Biochemist: Let's start with the surface this binder covers. The target is a 4Fe-4S dicluster domain-containing protein from the TACK group, and the binder is an 86-residue minibinder that lies across a mostly greasy face with polar edges.
Target: MFKIDRELSDKSNILEQRVLIYDPRKCSGCMYCMIACSFHHYGIIDLNKAFLHVYEDEEKPGSFINIFCTHCEYPACEAACPAEPKAITKDPDSGIVKIDKLRCIGCRSCIYACPNSIPFFDETYDTCVKCDFCNGDPICAKYCSTGALRVVSREEAKEIVEVLFTERGD
Starting binder: GIKLLRKLQYFLENFAKNHAKFLKILSKKYPKKKNSKDFKKLKKILKIFLKFDKKLDKGKFTKKDYKKSRKTQYKLIIVFEKITKN

The two are predicted to dock like this:
């Protein structure tokens, strides 16, 4: 019985996948991430059509919450998709989770399955839509010059979370 | 406080880089609208934020100015939506 070194290197590729992270200390609530997202995907600026959402915390003025797709390691939206073949798939190399509009049947199961409710039903297409990571080059991060929203490796994201929990004393 | 001042600095930095970019993009995509009331309003909003930037640099920015900057940002978004939806 022997393992090949390729299997060990394949496991390390997951840690190199690119993800978004959000630092609320650097977010000013300018909303250019949503503006850029809707304009990129629809050719119009409409905050209701953006695939991520920024809003001010009512209890903490000047503090902003950003809800975006994490392109989950085990996507609940993919698991909930009943289409055959599935409309929602995760690319094994990039880690990007997409909805294929041609396969989507519009059932909305992915909306209820996502813990952040990122997918939404778009009457223009009669399908659900969601963040597609702009095929590896997220426009939202490009319009965030302060670095509140930025692209990092999955490995770096895990290190950032671990440091934050340790410094809070939880 | 200091946190609201830092938030305004981050806002103005991101605004300065992105507003000009979107104005250029919208002018290219909607060339018939570049002299419209809505485009003129976008340019007027830029001047308002430049005044906030000067107040911040001189240490004269207040909580009242912060609230006004938030209202001005929502006005900006409404104008952007009008330009691209019509």
């Amino acid at each position: 019985m022997f393992k090949i070194d390729r299997e060990l290197s394949d496991k390390s590729n997951i840690l190199e996948q690119r993800v978004l992270i959000y630092d609320p200390r650097k977010c000013s609530g300018c909303m250019y991430c949503m503006i850029a997202c809707s304009f990129h995907h629809y050719g119009i600026i409409d905050l209701n059509k953006a695939f991520l959402h920024v809003y001010e915390d009512e209890e903490k003025p000047g503090s902003f919450i950003n809800i975006f797709c994490t392109h989950c390691e085990y996507p609940a939206c993919e698991a909930a998709c009943p289409a055959e073949p599935k409309a929602i798939t995760k690319d094994p190399d990039s880690g990007i989770v997409k909805i294929d509009k041609l396969r989507c049947i519009g059932c909305r199961s992915c909306i209820y399955a996502c813990p952040n409710s990122i997918p939404f039903f778009d009457e223009t297409y009669d399908t659900c839509v969601k963040c597609d990571f702009c095929n590896g080059d997220p426009i939202c991060a490009k319009y965030c010059s302060t670095g509140a929203l930025r692209v990092v490796s999955r490995e770096e994201a895990k290190e950032i979370v671990e440091v934050l929990f340790t410094e809070r004393g939880d | 406080g200091i946190k609201l001042l830092r938030k305004l600095q981050y806002f103005l930095e991101n605004f300065a880089k992105n507003h000009a970019k979107f104005l250029k993009i919208l002018s290219k995509k909607y060339p018939k609208k570049k002299n419209s009331k809505d485009f003129k309003k976008l340019k007027k909003i830029l001047k308002i934020f430049l005044k906030f930037d000067k107040k911040l640099d001189k240490g004269k920015f207040t909580k009242k100015d912060y609230k006004k900057s938030r209202k001005t940002q929502y006005k900006l978004i409404i104008v952007f939506e009008k330009i691209t939806k019509n």
Which target residues form that face?

Structural biologist: The target's helices supply Tyr32, Ile35, Ala36, Phe39, Leu47 and Tyr143, which make the greasy middle. Loops surround it: Cys27 to Met31 on one side, Gly43 to Asp46 on another, with Pro61 to Ser63 and Ser145 nearby. The binder covers them with its helix 1 and helix 3. One caution: the structures, and every effect on binding we discuss, come from a prediction model, not from a laboratory test.

Biochemist: The starting design is our first incumbent. Take alanine in place of Leu76, on the binder's helix 3. How does that mutant fare?

Structural biologist: It is a better predicted binder, so Ala76 is carried forward. Leu76 only grazes the target's Tyr32, and alanine has no steady contact at all. Elsewhere, the binder's Lys7 loses its contacts with Cys27. Nothing in these contacts explains the gain; they show only that the larger side chain isn't needed here.

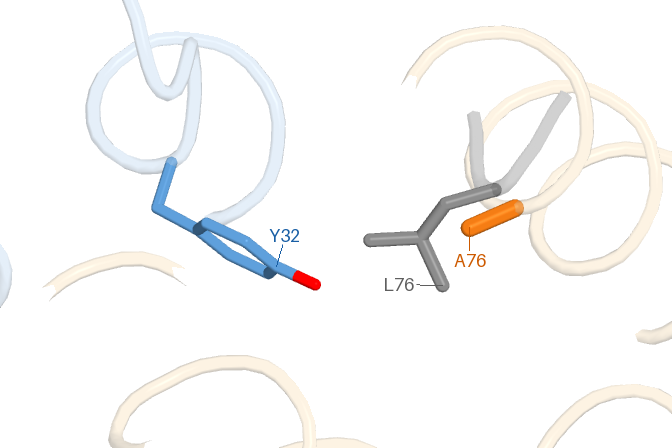
Alanine in place of Leu76, near the target's Tyr32, with the old side chain in gray, the new one in orange and the target in blue. Here and below, any dashes link polar atoms that lie close in one sampled model; only those that persist from model to model count as bonds in the text.

Biochemist: Next, isoleucine in place of Phe11, on helix 1.

Structural biologist: This edit is predicted to impair binding, and Phe11 stays. The puzzle is that Phe11 hardly meets the target's Ser28, while isoleucine packs against Ser28, Gly62 and Phe64. Two hydrogen bonds disappear elsewhere, from the binder's Lys29 to the backbone of Gly43 and from Arg70 to the backbone of Ser28. Still, the local contacts improve while the ranking falls, so they don't account for the result.

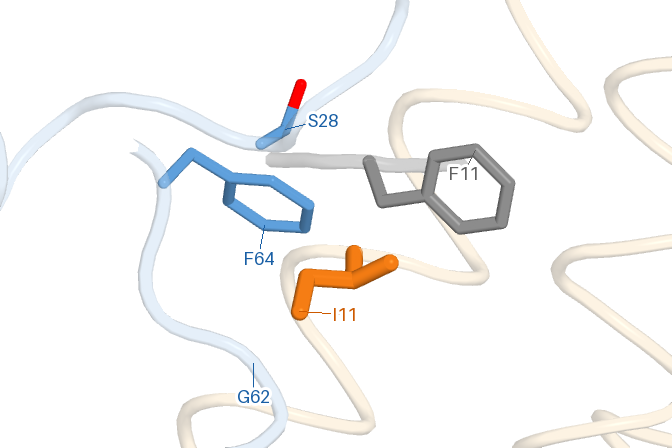
Isoleucine in place of Phe11, with the target's Ser28, Gly62 and Phe64.

Biochemist: What about leucine at the same position, in place of Phe11, together with isoleucine in place of His19, also on helix 1?

Structural biologist: The mutant ranks far lower in the predictions, and neither edit is kept. Leu11 touches Ser28 as lightly as Phe11 does. His19 hydrogen-bonds to the target's Tyr32, and isoleucine, which has no polar side-chain group, makes no steady contact. That lost bond may contribute, but the two edits come together and can't be separated.

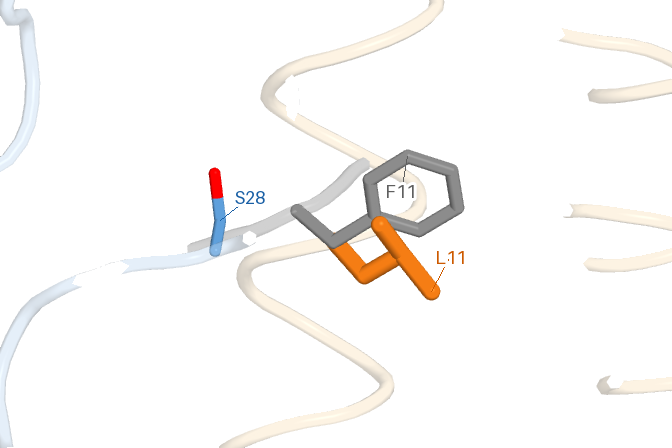
Leucine in place of Phe11, beside the target's Ser28.

Biochemist: Now phenylalanine in place of Asn18, further along helix 1.

Structural biologist: The predicted effect is neutral, so the incumbent stands. Asn18 packs against Tyr32 and hydrogen-bonds to the backbone of Tyr143. Phenylalanine gives up that bond but lies against Tyr32, Tyr143 and Ser145. Probably the added greasy contact roughly pays for the lost polar one.

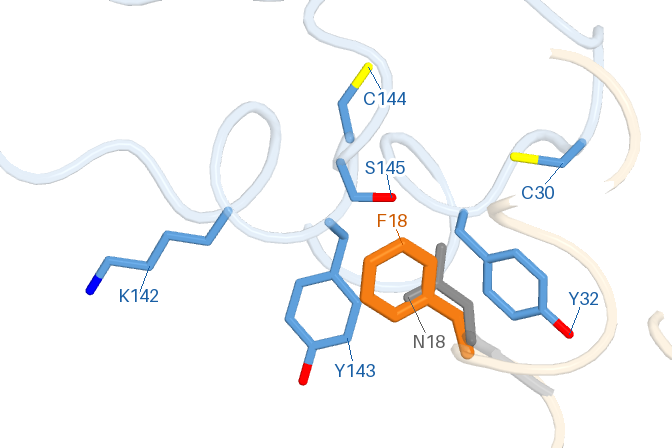
Phenylalanine in place of Asn18, with target residues including Tyr32, Tyr143 and Ser145.

Biochemist: Consider two lysines: one in place of Phe22, midway along helix 1, and one in place of Arg70, on helix 3.

Structural biologist: Predicted binding suffers badly, and both edits are dropped. Phe22 sits in the greasy middle, against Tyr32, Ile35, Ala36, Phe39, Ile45 and Tyr143. Arg70 hydrogen-bonds to the backbone of Ser28 and Gly29 and rests on Phe64. The model can't place this mutant reliably, so there are no new contacts to read. A charged lysine among those greasy residues is a likely problem, though the pair doesn't show how much each edit costs.

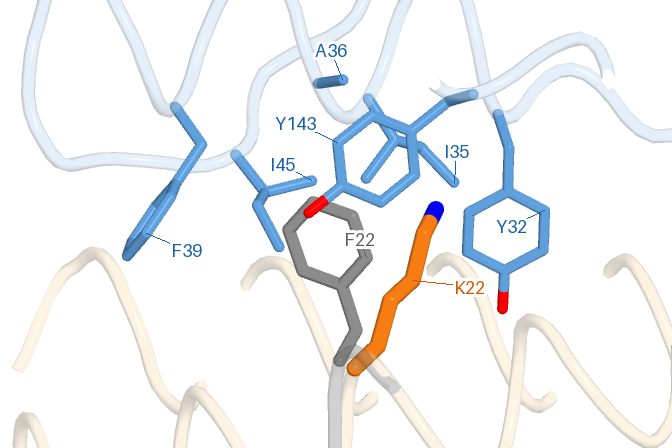
Lysine in place of Phe22, laid onto the earlier design's pose, with the target's Tyr32, Ile35, Ala36, Phe39, Ile45 and Tyr143.

Biochemist: Suppose Arg70 becomes methionine instead, with asparagine in place of Gln73, one turn along helix 3.

Structural biologist: That mutant is a much poorer predicted binder, so Arg70 and Gln73 remain. Met70 still packs on Phe64 but loses the hydrogen bonds to Ser28 and Gly29, as expected of a side chain without a polar group to offer. Asn73 keeps the bond to the backbone of Cys30 but not the one to Gly29. The two edits share the blame.

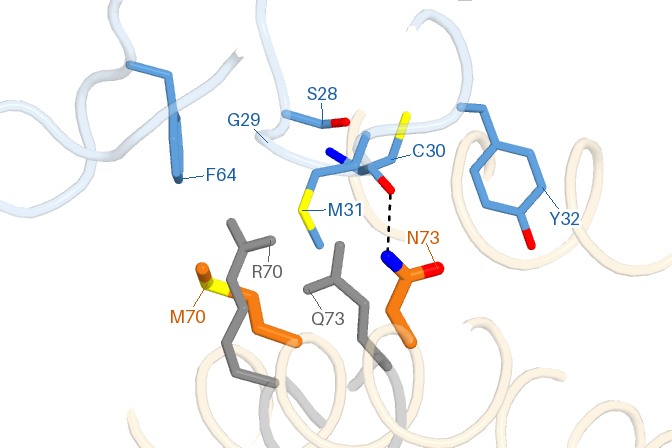
Methionine in place of Arg70 and asparagine in place of Gln73, with the target's Ser28 to Tyr32 and Phe64.

Biochemist: Back to position 22: tryptophan in place of Phe22, plus glutamine in place of Leu8, near the start of helix 1.

Structural biologist: The predicted effect is positive, and both edits join Ala76 in the incumbent. Trp22 touches the same six target residues as Phe22, from Tyr32 through Tyr143. Its larger aromatic surface may fill that greasy middle better. Position 8 has no steady target contact before or after, but the edits aren't tested apart, so the credit stays shared.

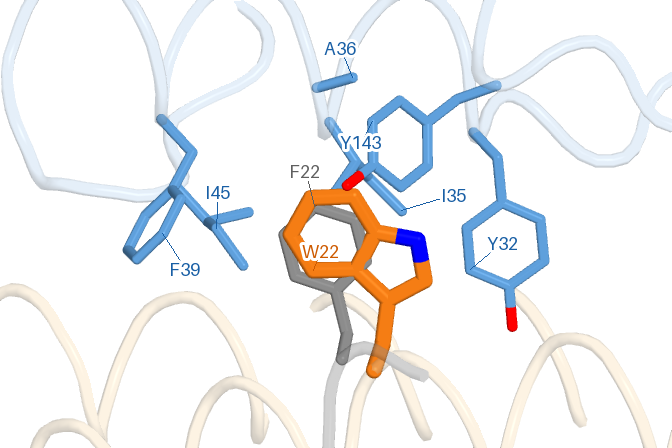
Tryptophan in place of Phe22, with the target's Tyr32, Ile35, Ala36, Phe39, Ile45 and Tyr143.

Biochemist: Then aspartate in place of Ile77, on helix 3.

Structural biologist: It ranks far lower in the predictions, and Ile77 stays. Isoleucine packs against the target's Met31, Ile35 and Leu47; aspartate merely brushes them. The likely reason is simple: a negative charge is a poor partner for three greasy side chains. As a single edit, this one isolates the position.

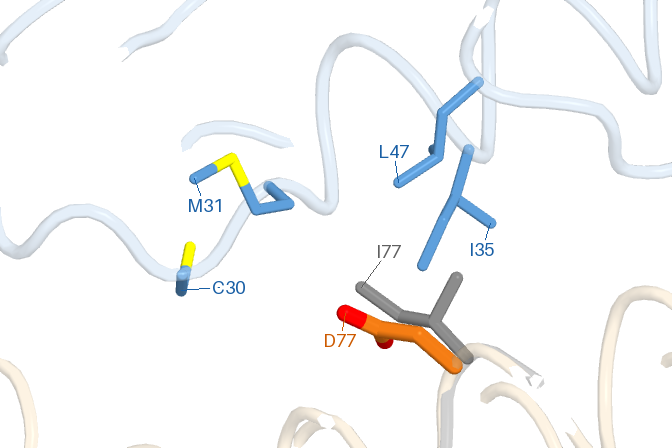
Aspartate in place of Ile77, with the target's Cys30, Met31, Ile35 and Leu47.

Biochemist: Try phenylalanine in place of Leu12, on helix 1, with methionine in place of Phe80, on helix 3.

Structural biologist: Predicted binding is essentially unchanged, and the incumbent keeps Leu12 and Phe80. Position 12 lies at the edge and only skims Thr146 with either residue. Phe80 packs on Ile35 and Ile45, while Met80 holds on to Ile45 alone. Methionine is still greasy, which may be why the pair costs so little.

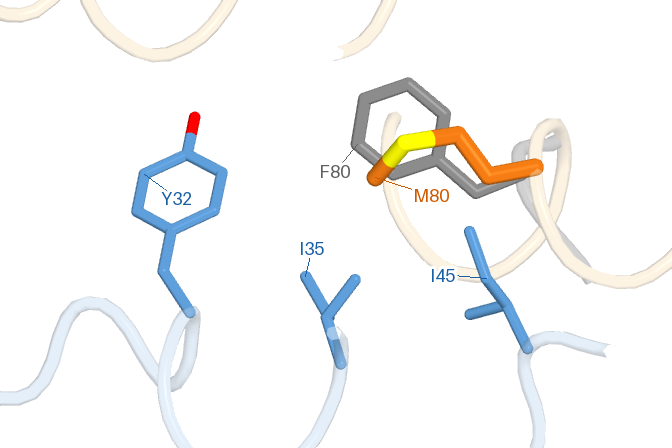
Methionine in place of Phe80, with the target's Tyr32, Ile35 and Ile45.

Biochemist: Two neighbors on helix 1 come next: valine in place of Ile25 and isoleucine in place of Leu26.

Structural biologist: Together they are predicted to impair binding, so neither is adopted. Ile25 packs on Phe39 and Tyr143; valine, being smaller, keeps only Phe39. Ile26 holds the same partners as Leu26, Phe39 and Ile45. The loss at 25 is a plausible cause, but not an isolated one.

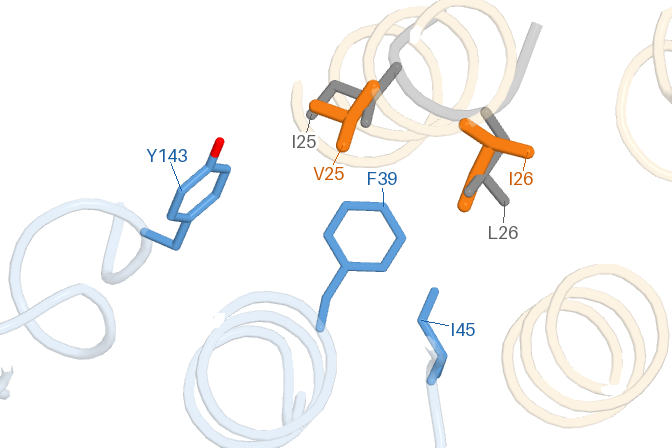
Valine in place of Ile25 and isoleucine in place of Leu26, with the target's Phe39, Ile45 and Tyr143.

Biochemist: How about glutamine in place of both Lys7, on helix 1, and Lys85, near the end of helix 3?

Structural biologist: This mutant ranks higher in the predictions, and both glutamines are carried forward. Lys7 has no steady contact in the incumbent, whereas Gln7 packs on the target's Arg25 and Cys27 and hydrogen-bonds to Ser63. A neutral side chain probably suits the spot beside positively charged Arg25. Gln85 gives up a salt bridge with Asp46 but gains a hydrogen bond to the backbone of Ile45. Which edit matters more is unknown.

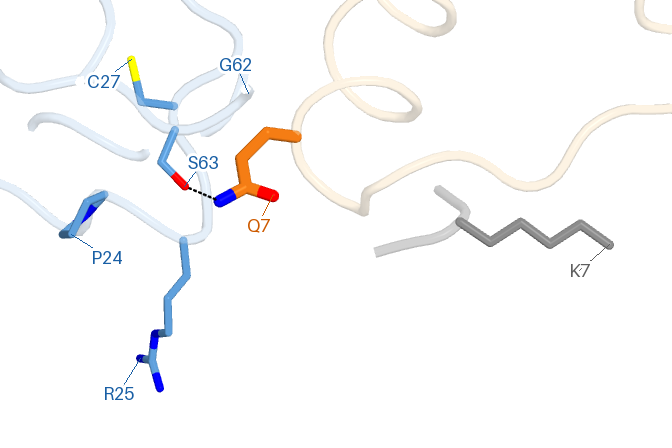
Glutamine in place of Lys7, with the old binder laid onto the new pose and the target's Pro24, Arg25, Cys27, Gly62 and Ser63.

Biochemist: Now asparagine in place of Gln73 again, this time with tryptophan in place of Phe80.

Structural biologist: The predicted effect is strongly negative, and the incumbent is unchanged. Asn73 keeps its hydrogen bond to the backbone of Cys30 but, with a shorter side chain, loses Tyr32. Trp80 also loses Tyr32 and retains Ile45. Both edits give up the same target residue, and the result can't be assigned to either.

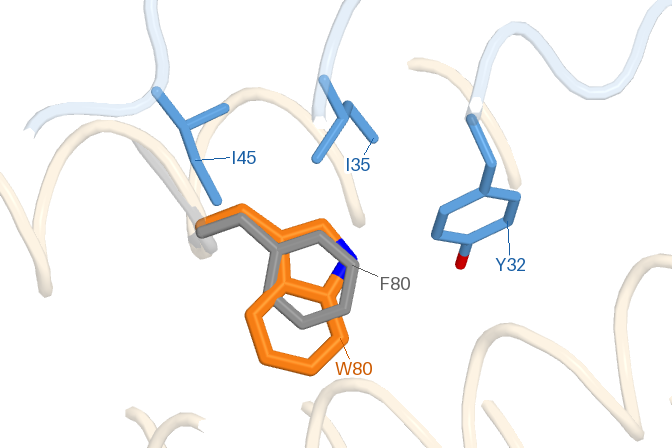
Tryptophan in place of Phe80, with the target's Tyr32, Ile35 and Ile45.

Biochemist: What if glutamate replaces Arg70 while tyrosine replaces Glu81, both on helix 3?

Structural biologist: Again the mutant is a far poorer predicted binder, and both edits are rejected. The whole pose shifts. Glu70 loses the bonds to Ser28 and Gly29 and comes near the target's Glu56, where like charges should repel. Glu81 packs on Ile45 and Asp46 and hydrogen-bonds to the backbone of Leu47; Tyr81 keeps only Asp46. This pair alone doesn't say which edit is at fault.

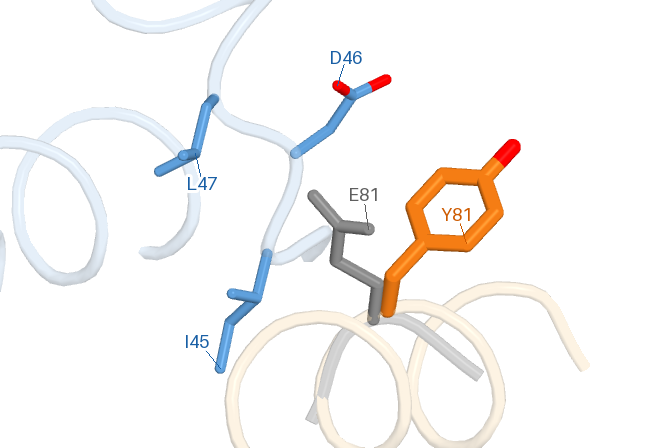
Tyrosine in place of Glu81, with the target's Ile45, Asp46 and Leu47.

Biochemist: Phenylalanine could also go in place of Glu81, alongside aspartate in place of Asn18.

Structural biologist: The pair leaves the predicted ranking about level, so neither is taken up. Asp18 keeps both of Asn18's contacts, with Tyr32 and Ser145. Phe81 packs on Ile44, Ile45 and Asp46 but loses the bond to Leu47. It also removes a negative charge from beside Asp46, yet the pair brings no net gain, perhaps because greasy contact replaces a polar one.

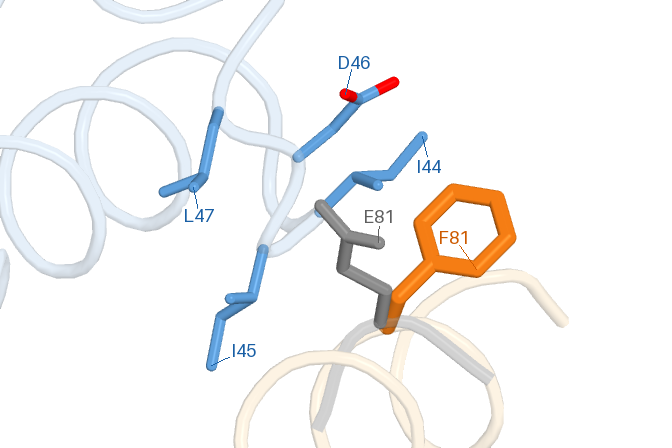
Phenylalanine in place of Glu81, with the target's Ile44, Ile45, Asp46 and Leu47.

Biochemist: And two loop edits, methionine in place of Leu5 and asparagine in place of Tyr30?

Structural biologist: Predicted binding holds steady, and the incumbent keeps its own residues. Met5 packs on Gly62 just as Leu5 does, one greasy side chain standing in for another. Tyr30 scarcely meets Gly43, and asparagine has no steady contact, so little is lost.

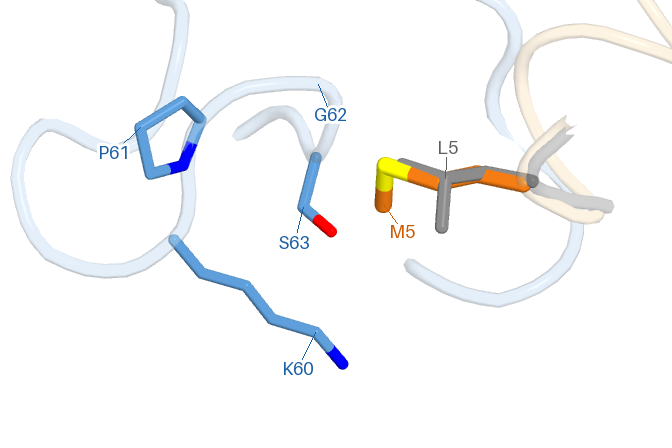
Methionine in place of Leu5, with the target's Lys60, Pro61, Gly62 and Ser63.

Biochemist: Finally for helix 3, take glutamate in place of Arg70 by itself.

Structural biologist: On its own, it is predicted to impair binding severely, and Arg70 stays. Arg70 hydrogen-bonds to the backbone of Ser28 and Gly29. The model finds no dependable placement for the mutant, so its new contacts are unknown. Reversing the charge is the likely trouble, and here no second edit shares the blame.

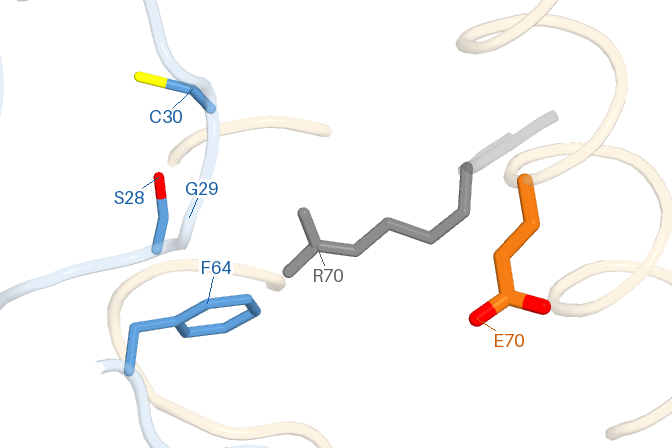
Glutamate in place of Arg70, laid onto the earlier design's pose, with the target's Ser28, Gly29, Cys30 and Phe64.

Biochemist: So which design ends up on top?

Structural biologist: The incumbent with Gln7, Gln8, Trp22, Ala76 and Gln85, which is a far better predicted binder than the starting design.
Final binder: GIKLLRQQQYFLENFAKNHAKWLKILSKKYPKKKNSKDFKKLKKILKIFLKFDKKLDKGKFTKKDYKKSRKTQYKAIIVFEKITQN

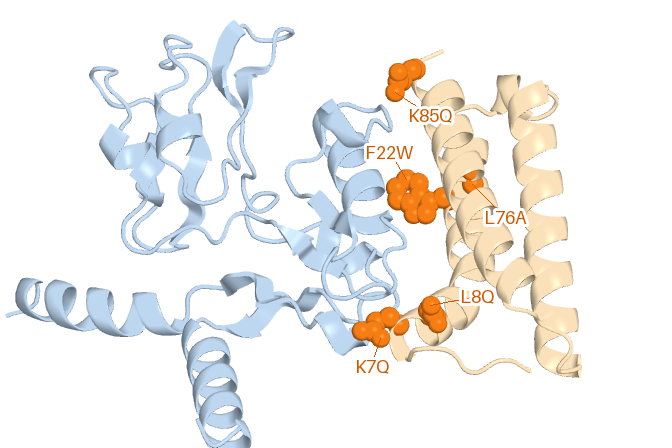
The whole final complex, with the target in pale blue, the binder in pale orange and the side chains that differ from the start as orange spheres.

Biochemist: What, then, does this target want from a binder?

Structural biologist: The predictions favor a greasy core with polar contacts around it. At binder position 22, they favor a large aromatic against Tyr32, Phe39 and Tyr143, though both tests there are paired. Position 77 needs a greasy side chain for Met31, Ile35 and Leu47, and a charge there is clearly costly. Positions 25 and 26 appear to favor the original isoleucine and leucine, and Phe11 is worth keeping even though its contacts don't show why.

Biochemist: And the polar positions?

Structural biologist: Keep Arg70 for the Ser28 and Gly29 backbone; glutamate alone is heavily penalized there, and the lysine and methionine mutants, each with a second edit, also fall far. Gln73 looks valuable, but asparagine is only ever tested in company. Neutral glutamine seems to suit positions 7 and 85. Positions 18 and 81 look more forgiving, and position 76 favors a small residue. Above all, avoid putting charge into the greasy middle or negative charge at position 70.